Side-chain changes in a minibinder against TV0864

The target, the UPF0173 metal-dependent hydrolase TV0864 from Thermoplasma volcanium: MDVKIIWHGHACFSIEGKKNVLIDPFLTGNPMAKVKAEDLNPDIILVTHGHYDHAADAVSISKRTGAPVLSVFELSEIFKESGINTIDINPGGTVEFEGVSIKATIATHSSSYDGRYAGNPVGYVIDIGRKIYHAGDTGYFKDMELIGSVDRPEISLLPIGGHYTMDVDGAVEALKMLKSPIAIPMHYNTFDVIKADPLRFKNLAAAVGTYVIVPKVEEPVEL

The starting binder, 63 residues long: MKKDFSDKIFVKVYNILKHMKNNKTMSPEELMKEIRIAAKVAKKQLGIDEEEAIKELMELLKE

Backbone model:
């Protein structure tokens, strides 16, 4: 099965295979965005947490396309108020959606949606014939060793911007635990407070056994 | 393919490099830089000598 990963900027990714999975849709107000929310036609939308820079376009895309929004229980309850289809999950749970397996992982962050408590922030392990870990917003944590040994993601999508998440050096520590053969940096250079050098990340990650791809926005990574 | 270069991680990196080369997204200098980085990954993951990995990747990417 051919799988493509497309970075739409910040933490927003499409994973295109037998189904089209959209993660953390933030196009409206995203200075990196080269496409609009209305240009995306996913089969399912995943939201790691309720902050605007991850959840901004989830409701509008879902209303237009009919695609359900998958998120943790409390955020899903908020999304239901908008009349969209939702799928709820919590850390450690797995949902099967039309042949795609989605497991929620721990993330060390916070989550609110429009000022309301939105439950735990999460990452996702997505199995669409290839296994991809989207860490969401997080620092590194010891249970990344279990993600590495139990889930065994082929590709890790990791924040490197610092300040609100792990920085480059923190993401390299995460890779020592995850041991994914491939990684893609995210959540960097979108705003001045989260500046990072993705080539420094690429060089340091190679030393711990991970090949980093630094894609351009809208440039597909074909697996 | 020499040694255990058929290992899934080495094949995955090779396929990525092949796609990038075929799509003409890199100069020859950029491709050589990526080959050196991939060889470092191969050394760390598989214990393969870095210069051997470079030679193997260059041979595989000729085609």

The target site has a largely nonpolar centre (Pro181, Ile182, Tyr211, Ile213), exposed backbone around Ala206 and Gly209, and a charged rim that includes Arg130, Glu154, Lys202 and Glu222. The binder meets it with two helices, the first using positions from Ile9 to His19 and the second from Glu34 to Gln45. All structures and binding outcomes here are computed, not measured. Each candidate is made from, and compared with, the working design, meaning the best so far.

1. Problem: How do I37N and V41A together affect the bound state? Solution: Its predicted stability is about the same, so the starting design stays. On the second helix, Asn37 touches target Lys202 and Tyr211 as isoleucine does. The smaller Ala41 loses Tyr211 but forms a backbone-to-backbone hydrogen bond with target Ala206, so gains and losses may cancel.

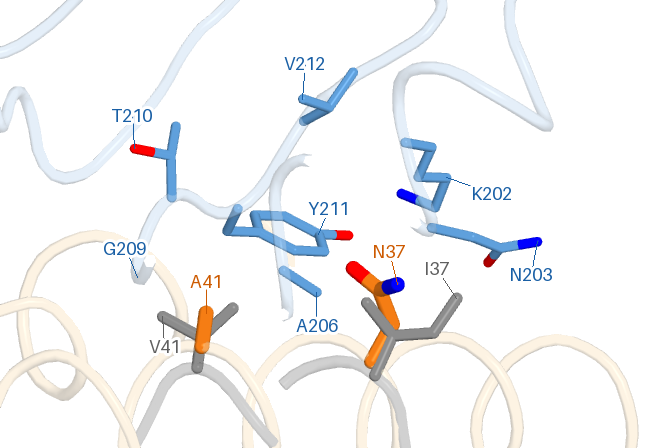
I37N and V41A beside target Lys202, Ala206 and Tyr211, with old side chains gray, new ones orange and target residues blue. These views use one predicted model apiece and draw its polar contacts as dashes; the text counts only contacts that most of the models share.

2. Problem: Is Q45R expected to increase affinity for the target? Solution: Yes, an increase is expected, and Q45R enters the working design. Gln45, on the second helix, hydrogen-bonds to the backbone of target Gly209. Arginine keeps that bond, adds one to the Lys179 backbone and rests against Pro181. Its length and hydrogen-bond donors probably suit the carbonyls of these target loops.

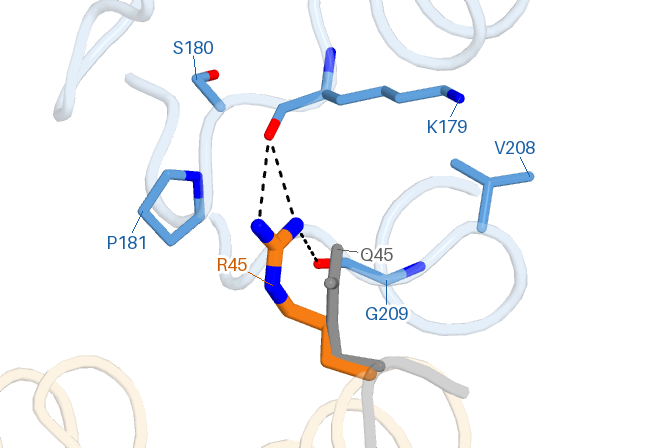
Q45R with target Lys179, Pro181 and Gly209.

3. Problem: With K12L, H19F, K24N and V41A, does the binder become less sticky toward the target? Solution: No, it is predicted to become far stickier, and all four changes carry forward. On the first helix, Lys12 forms a salt bridge with target Glu154 but sits near the like-charged Arg130. Leu12 touches both and reaches Ile182 and Leu223, plausibly replacing mixed electrostatics with nonpolar burial. Phe19 adds target Pro220, Ala41 keeps valine's partners, and loop position 24 has no steady contact either way. No single change can take the credit.

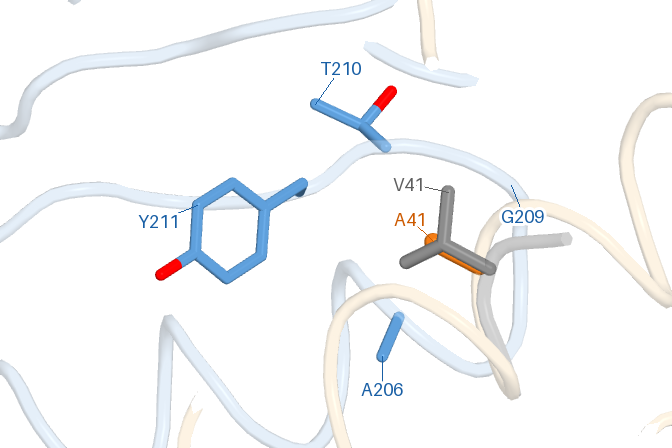
V41A with target Ala206, Gly209, Thr210 and Tyr211.

4. Problem: Is F19H affinity-enhancing, affinity-reducing or neutral? Solution: About neutral in the prediction, so Phe19 stays. Histidine keeps target Glu222 and loses Pro220. This reversal suggests that the previous gain owes little to phenylalanine.

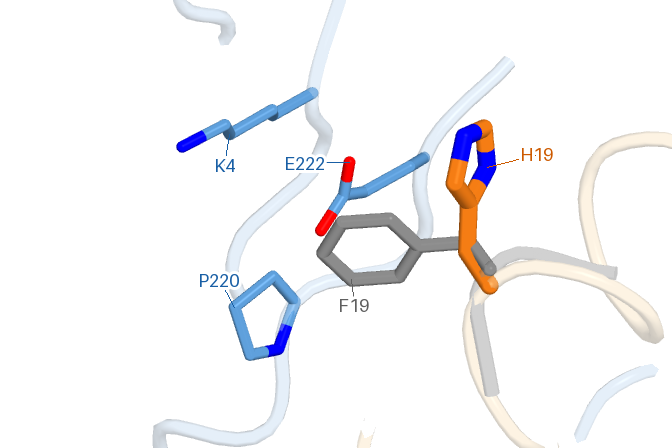
F19H with target Lys4, Pro220 and Glu222.

5. Problem: Should the candidate with N15Q, I16M, K44Y and R45S bind worse than the working design? Solution: Yes, it is predicted to bind far worse and is dropped. Ser45 lacks arginine's bond to the target Lys179 backbone and its contact with Pro181, while Tyr44 keeps Ala207 but loses Val208 and Gly209. Gln15 only grazes target Leu223 and Arg130, and Met16 retains isoleucine's partners. Lost loop contacts are a plausible cause, though none of the changes is isolated.

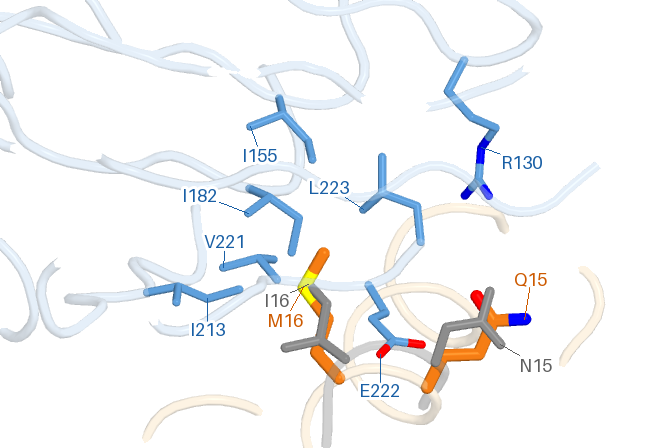
I16M and N15Q with target Arg130, Ile182, Ile213 and Leu223.

6. Problem: How would you characterise the impact of R45M on the bound state? Solution: The modelled bound state is destabilised, so Arg45 stays. Methionine still lies against target Pro181 and Gly209, but its side chain cannot donate a hydrogen bond to the Lys179 backbone. Together with Q45R, this suggests that the position needs both reach and a donor at the tip.

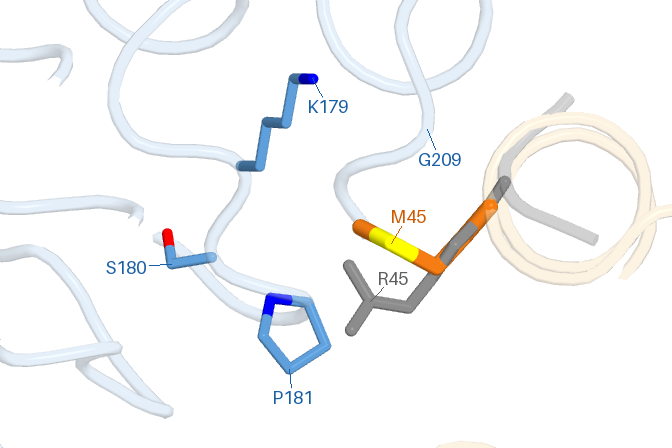
R45M with target Lys179, Pro181 and Gly209.

7. Problem: Are N15H, I16Y, F19Y and A41M together expected to increase affinity? Solution: No, a large decrease is expected, and none is kept. Tyr16 gains target Tyr211 but loses Ile182 and Leu223, and binder Leu12 also slips off Ile182. His15 has no steady contact, Tyr19 loses target Pro220, and Met41 keeps alanine's partners. A bulky ring at 16 may unseat the first helix, although the other changes could contribute.

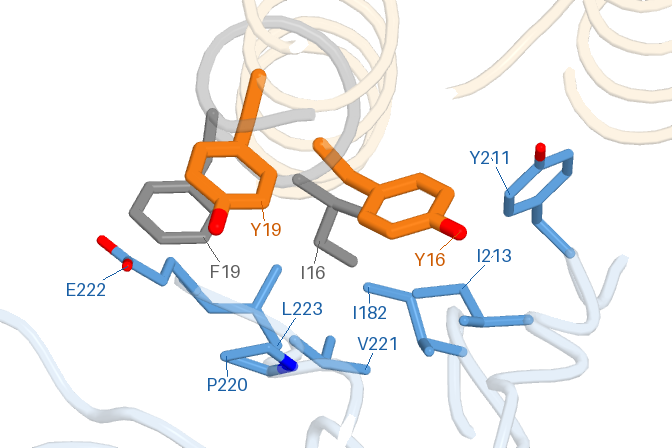
I16Y and F19Y with target Ile182, Tyr211, Ile213 and Glu222.

8. Problem: Is the pair N15K and K44N affinity-enhancing, affinity-reducing or neutral? Solution: It is computed to be slightly enhancing, and both changes join the working design. Lys15 keeps target Leu223 and adds a salt bridge to Asp2, though it lies near the positive Arg130. Asn44 gives up target Val208 and Gly209 but hydrogen-bonds to the Ala206 backbone. Each new bond has a possible cost, which may explain the small margin.

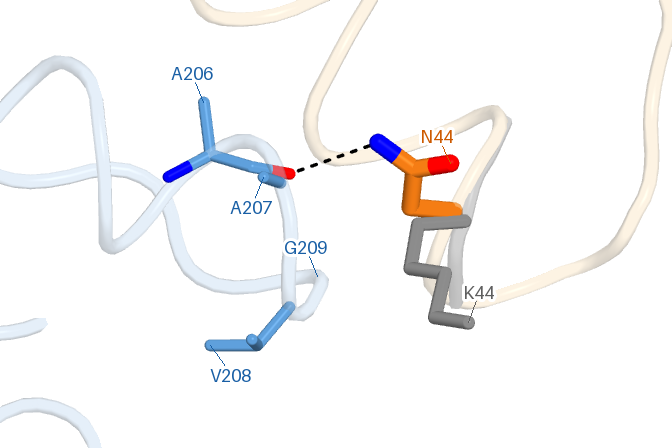
K44N with target Ala206, Ala207, Val208 and Gly209.

9. Problem: Does K40I make the binder less sticky toward the target? Solution: No, it is modelled as about equally sticky, and Lys40 stays. Either side chain leans from the second helix onto target Ala206, a contact that lysine's hydrocarbon stem apparently serves as well as isoleucine does.

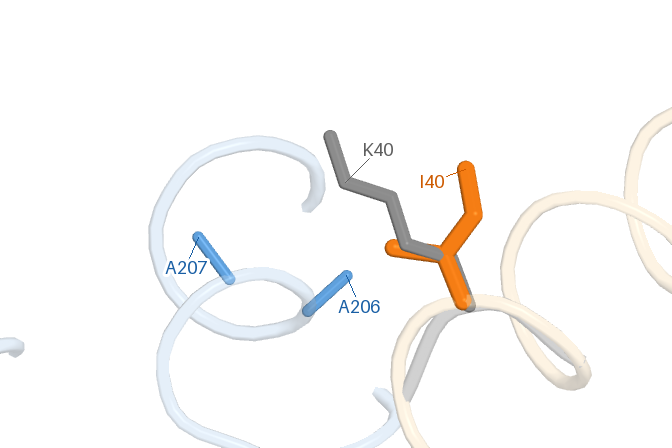
K40I with target Ala206 and Ala207.

10. Problem: Should L12E, V13Q, F19H and K40R give weaker binding than the working design? Solution: Yes, predicted binding is far weaker, and the candidate is set aside. Glu12 forms a salt bridge with target Arg130 but sits near the negative Glu154 and loses leucine's contacts with Ile182 and Leu223. Either charge at 12 thus meets a like charge, which may be why leucine fits. Gln13 and Arg40 keep their respective target partners, Tyr211 and Ala206, while His19 retains only Glu222. Their shares of the loss cannot be separated.

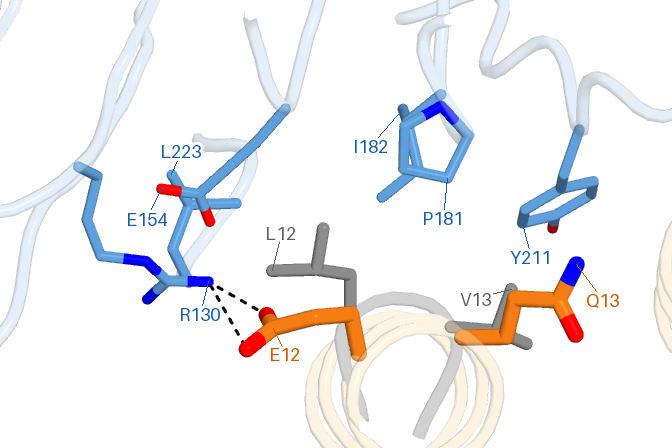
L12E and V13Q with target Arg130, Glu154, Ile182 and Tyr211.

11. Problem: What does F19N do to the bound state? Solution: Its computed stability is essentially unaltered, and Phe19 remains. Asparagine loses the ring's contacts with target Lys4 and Pro220 but hydrogen-bonds to the Glu222 backbone. Binder Lys15, Asn23 and Asn44 also gain hydrogen bonds, so polar contacts may compensate for the lost packing.

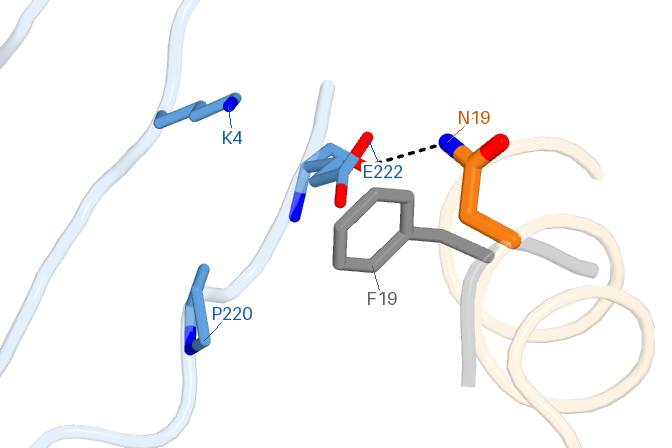
F19N with target Lys4, Pro220 and Glu222.

12. Problem: Are I16L and E34N expected to raise affinity? Solution: No, a large fall is expected, and neither is kept. Ile16 nestles among target Ile182, Ile213, Val221 and Leu223, whereas leucine, equal in size but differently branched, holds only Ile213. On the second helix, Asn34 still hydrogen-bonds to target Tyr211, but the salt bridge with Lys202 becomes a hydrogen bond. Shape, charge or both could be responsible.

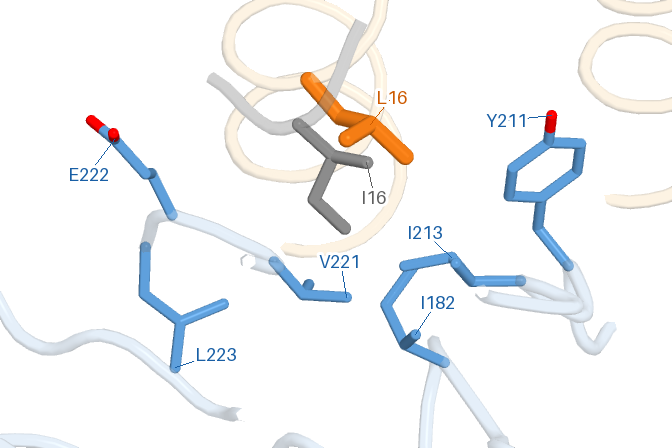
I16L with target Ile182, Ile213, Val221 and Leu223.

13. Problem: With I9D and I37S, does the binder become less sticky? Solution: No, it is predicted to be about as sticky, and the working design stands. Asp9 touches target Pro181 as isoleucine does, and Ser37 keeps Tyr211 while losing Lys202. Binder Lys8 loses its salt bridge to target Glu154, but new contacts, including binder Val13 with target Ile182, may offset that.

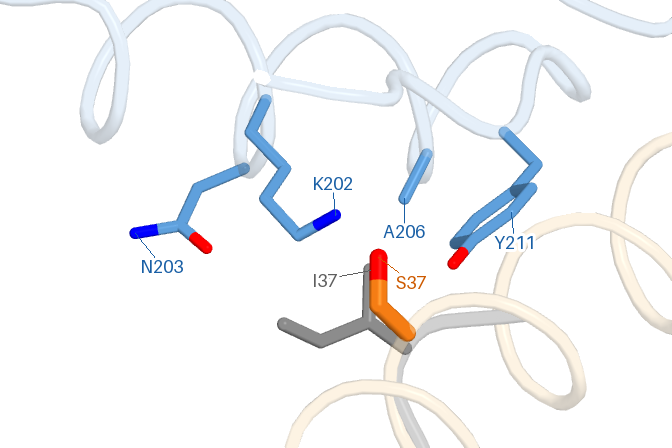
I37S with target Lys202 and Tyr211.

14. Problem: Is the combination of I9D, F19H, I37Y and N44E affinity-enhancing, affinity-reducing or neutral? Solution: Affinity-reducing in the prediction, so it is not kept. Tyr37 adds a hydrogen bond to target Asn203, but Glu44 loses the one to the Ala206 backbone, as expected of a carboxylate that cannot donate. His19 loses target Lys4 and Pro220, while Asp9 keeps Pro181. Position 44 is a plausible but unproven contributor.

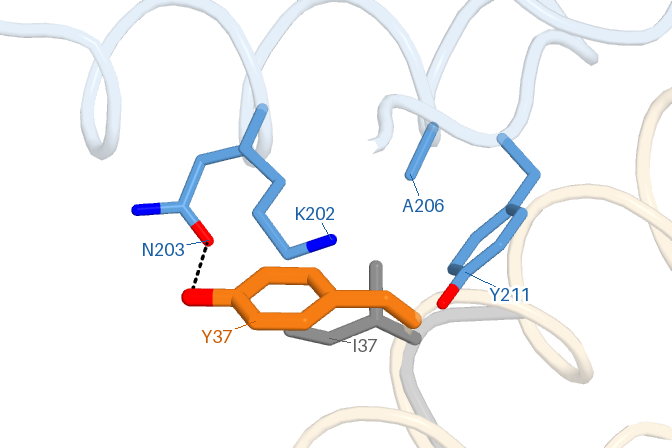
I37Y with target Lys202, Asn203 and Tyr211.

15. Problem: Should the candidate with F5L and I9D bind worse than the working design? Solution: Yes, it is predicted to bind worse and is dropped. Loop position 5 has no steady target contact before or after, and Asp9 still meets target Pro181. Binder Lys8 loses its salt bridge, but that also happens in the neutral candidate 13. The contacts do not explain this result.

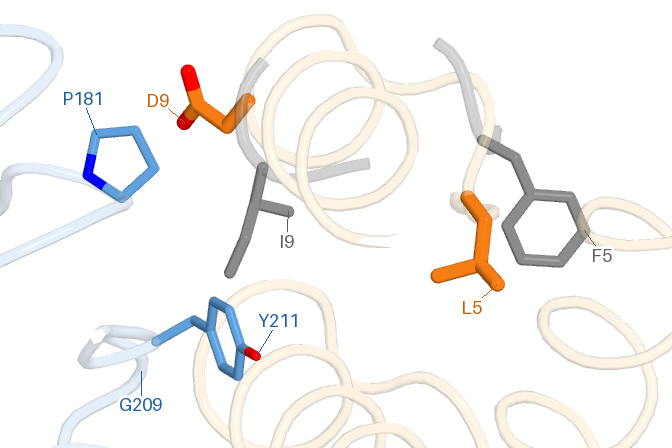
I9D and F5L with target Pro181, Gly209 and Tyr211.

16. Problem: How do K8S, I9V, A41L and R45N affect the bound state? Solution: It is predicted to be greatly destabilised, and the working design stands. The binder cannot be placed reliably on the target, so its new contacts are unknown. The changes remove the side chains that bond to target Glu154 and the Lys179 backbone, trim the one on Pro181 and add bulk facing Gly209. Any of these might contribute.

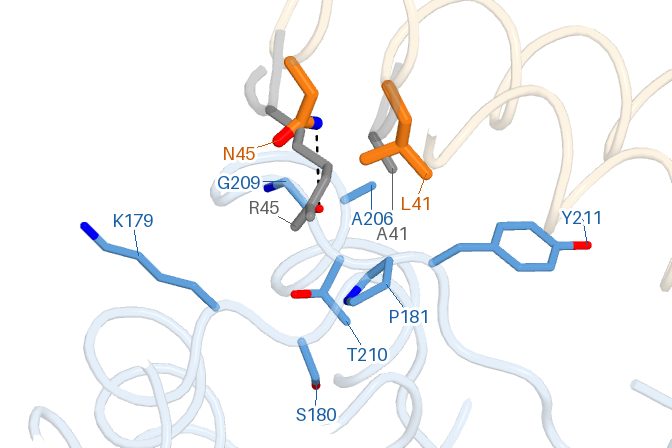
A41L and R45N with target Lys179, Pro181, Gly209 and Tyr211.

The best design overall is candidate 8: MKKDFSDKIFVLVYKILKFMKNNNTMSPEELMKEIRIAAKAAKNRLGIDEEEAIKELMELLKE

It carries K12L, N15K, H19F, K24N, V41A, K44N and Q45R. It is predicted to bind far better than the start, and its interface is modelled with confidence.

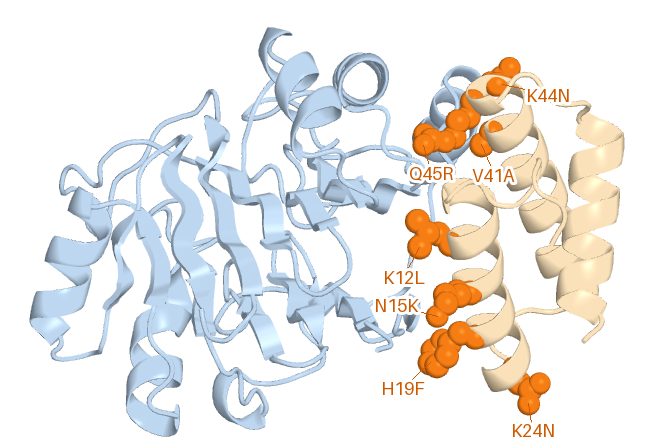
The final complex, with the target pale blue, the binder pale orange and side chains that differ from the start as orange spheres.

On the binder's first helix, the predictions favor nonpolar Leu12 and Ile16, which together cover target Ile182, Ile213, Val221 and Leu223. Designs with a charge at 12, or with methionine, tyrosine or leucine at 16, fare far worse, though always alongside other changes.

On the second helix, the clearest predicted preference is for Arg45, a long donor that reaches the target Lys179 backbone and outperforms both glutamine and methionine. The favored design also keeps acidic Glu34 against target Lys202 and Tyr211, and a small residue at 41, where methionine and leucine appear only in much poorer combinations. Lys15 and Asn44 add a slight predicted benefit as a pair.

Binder positions 19, 37 and 40 appear more forgiving, and an extra hydrogen bond does not by itself ensure a gain. The predictions favor a close nonpolar fit at the centre with donors facing exposed target backbone, and argue against charging position 12, reshaping position 16 or giving up the arginine at 45.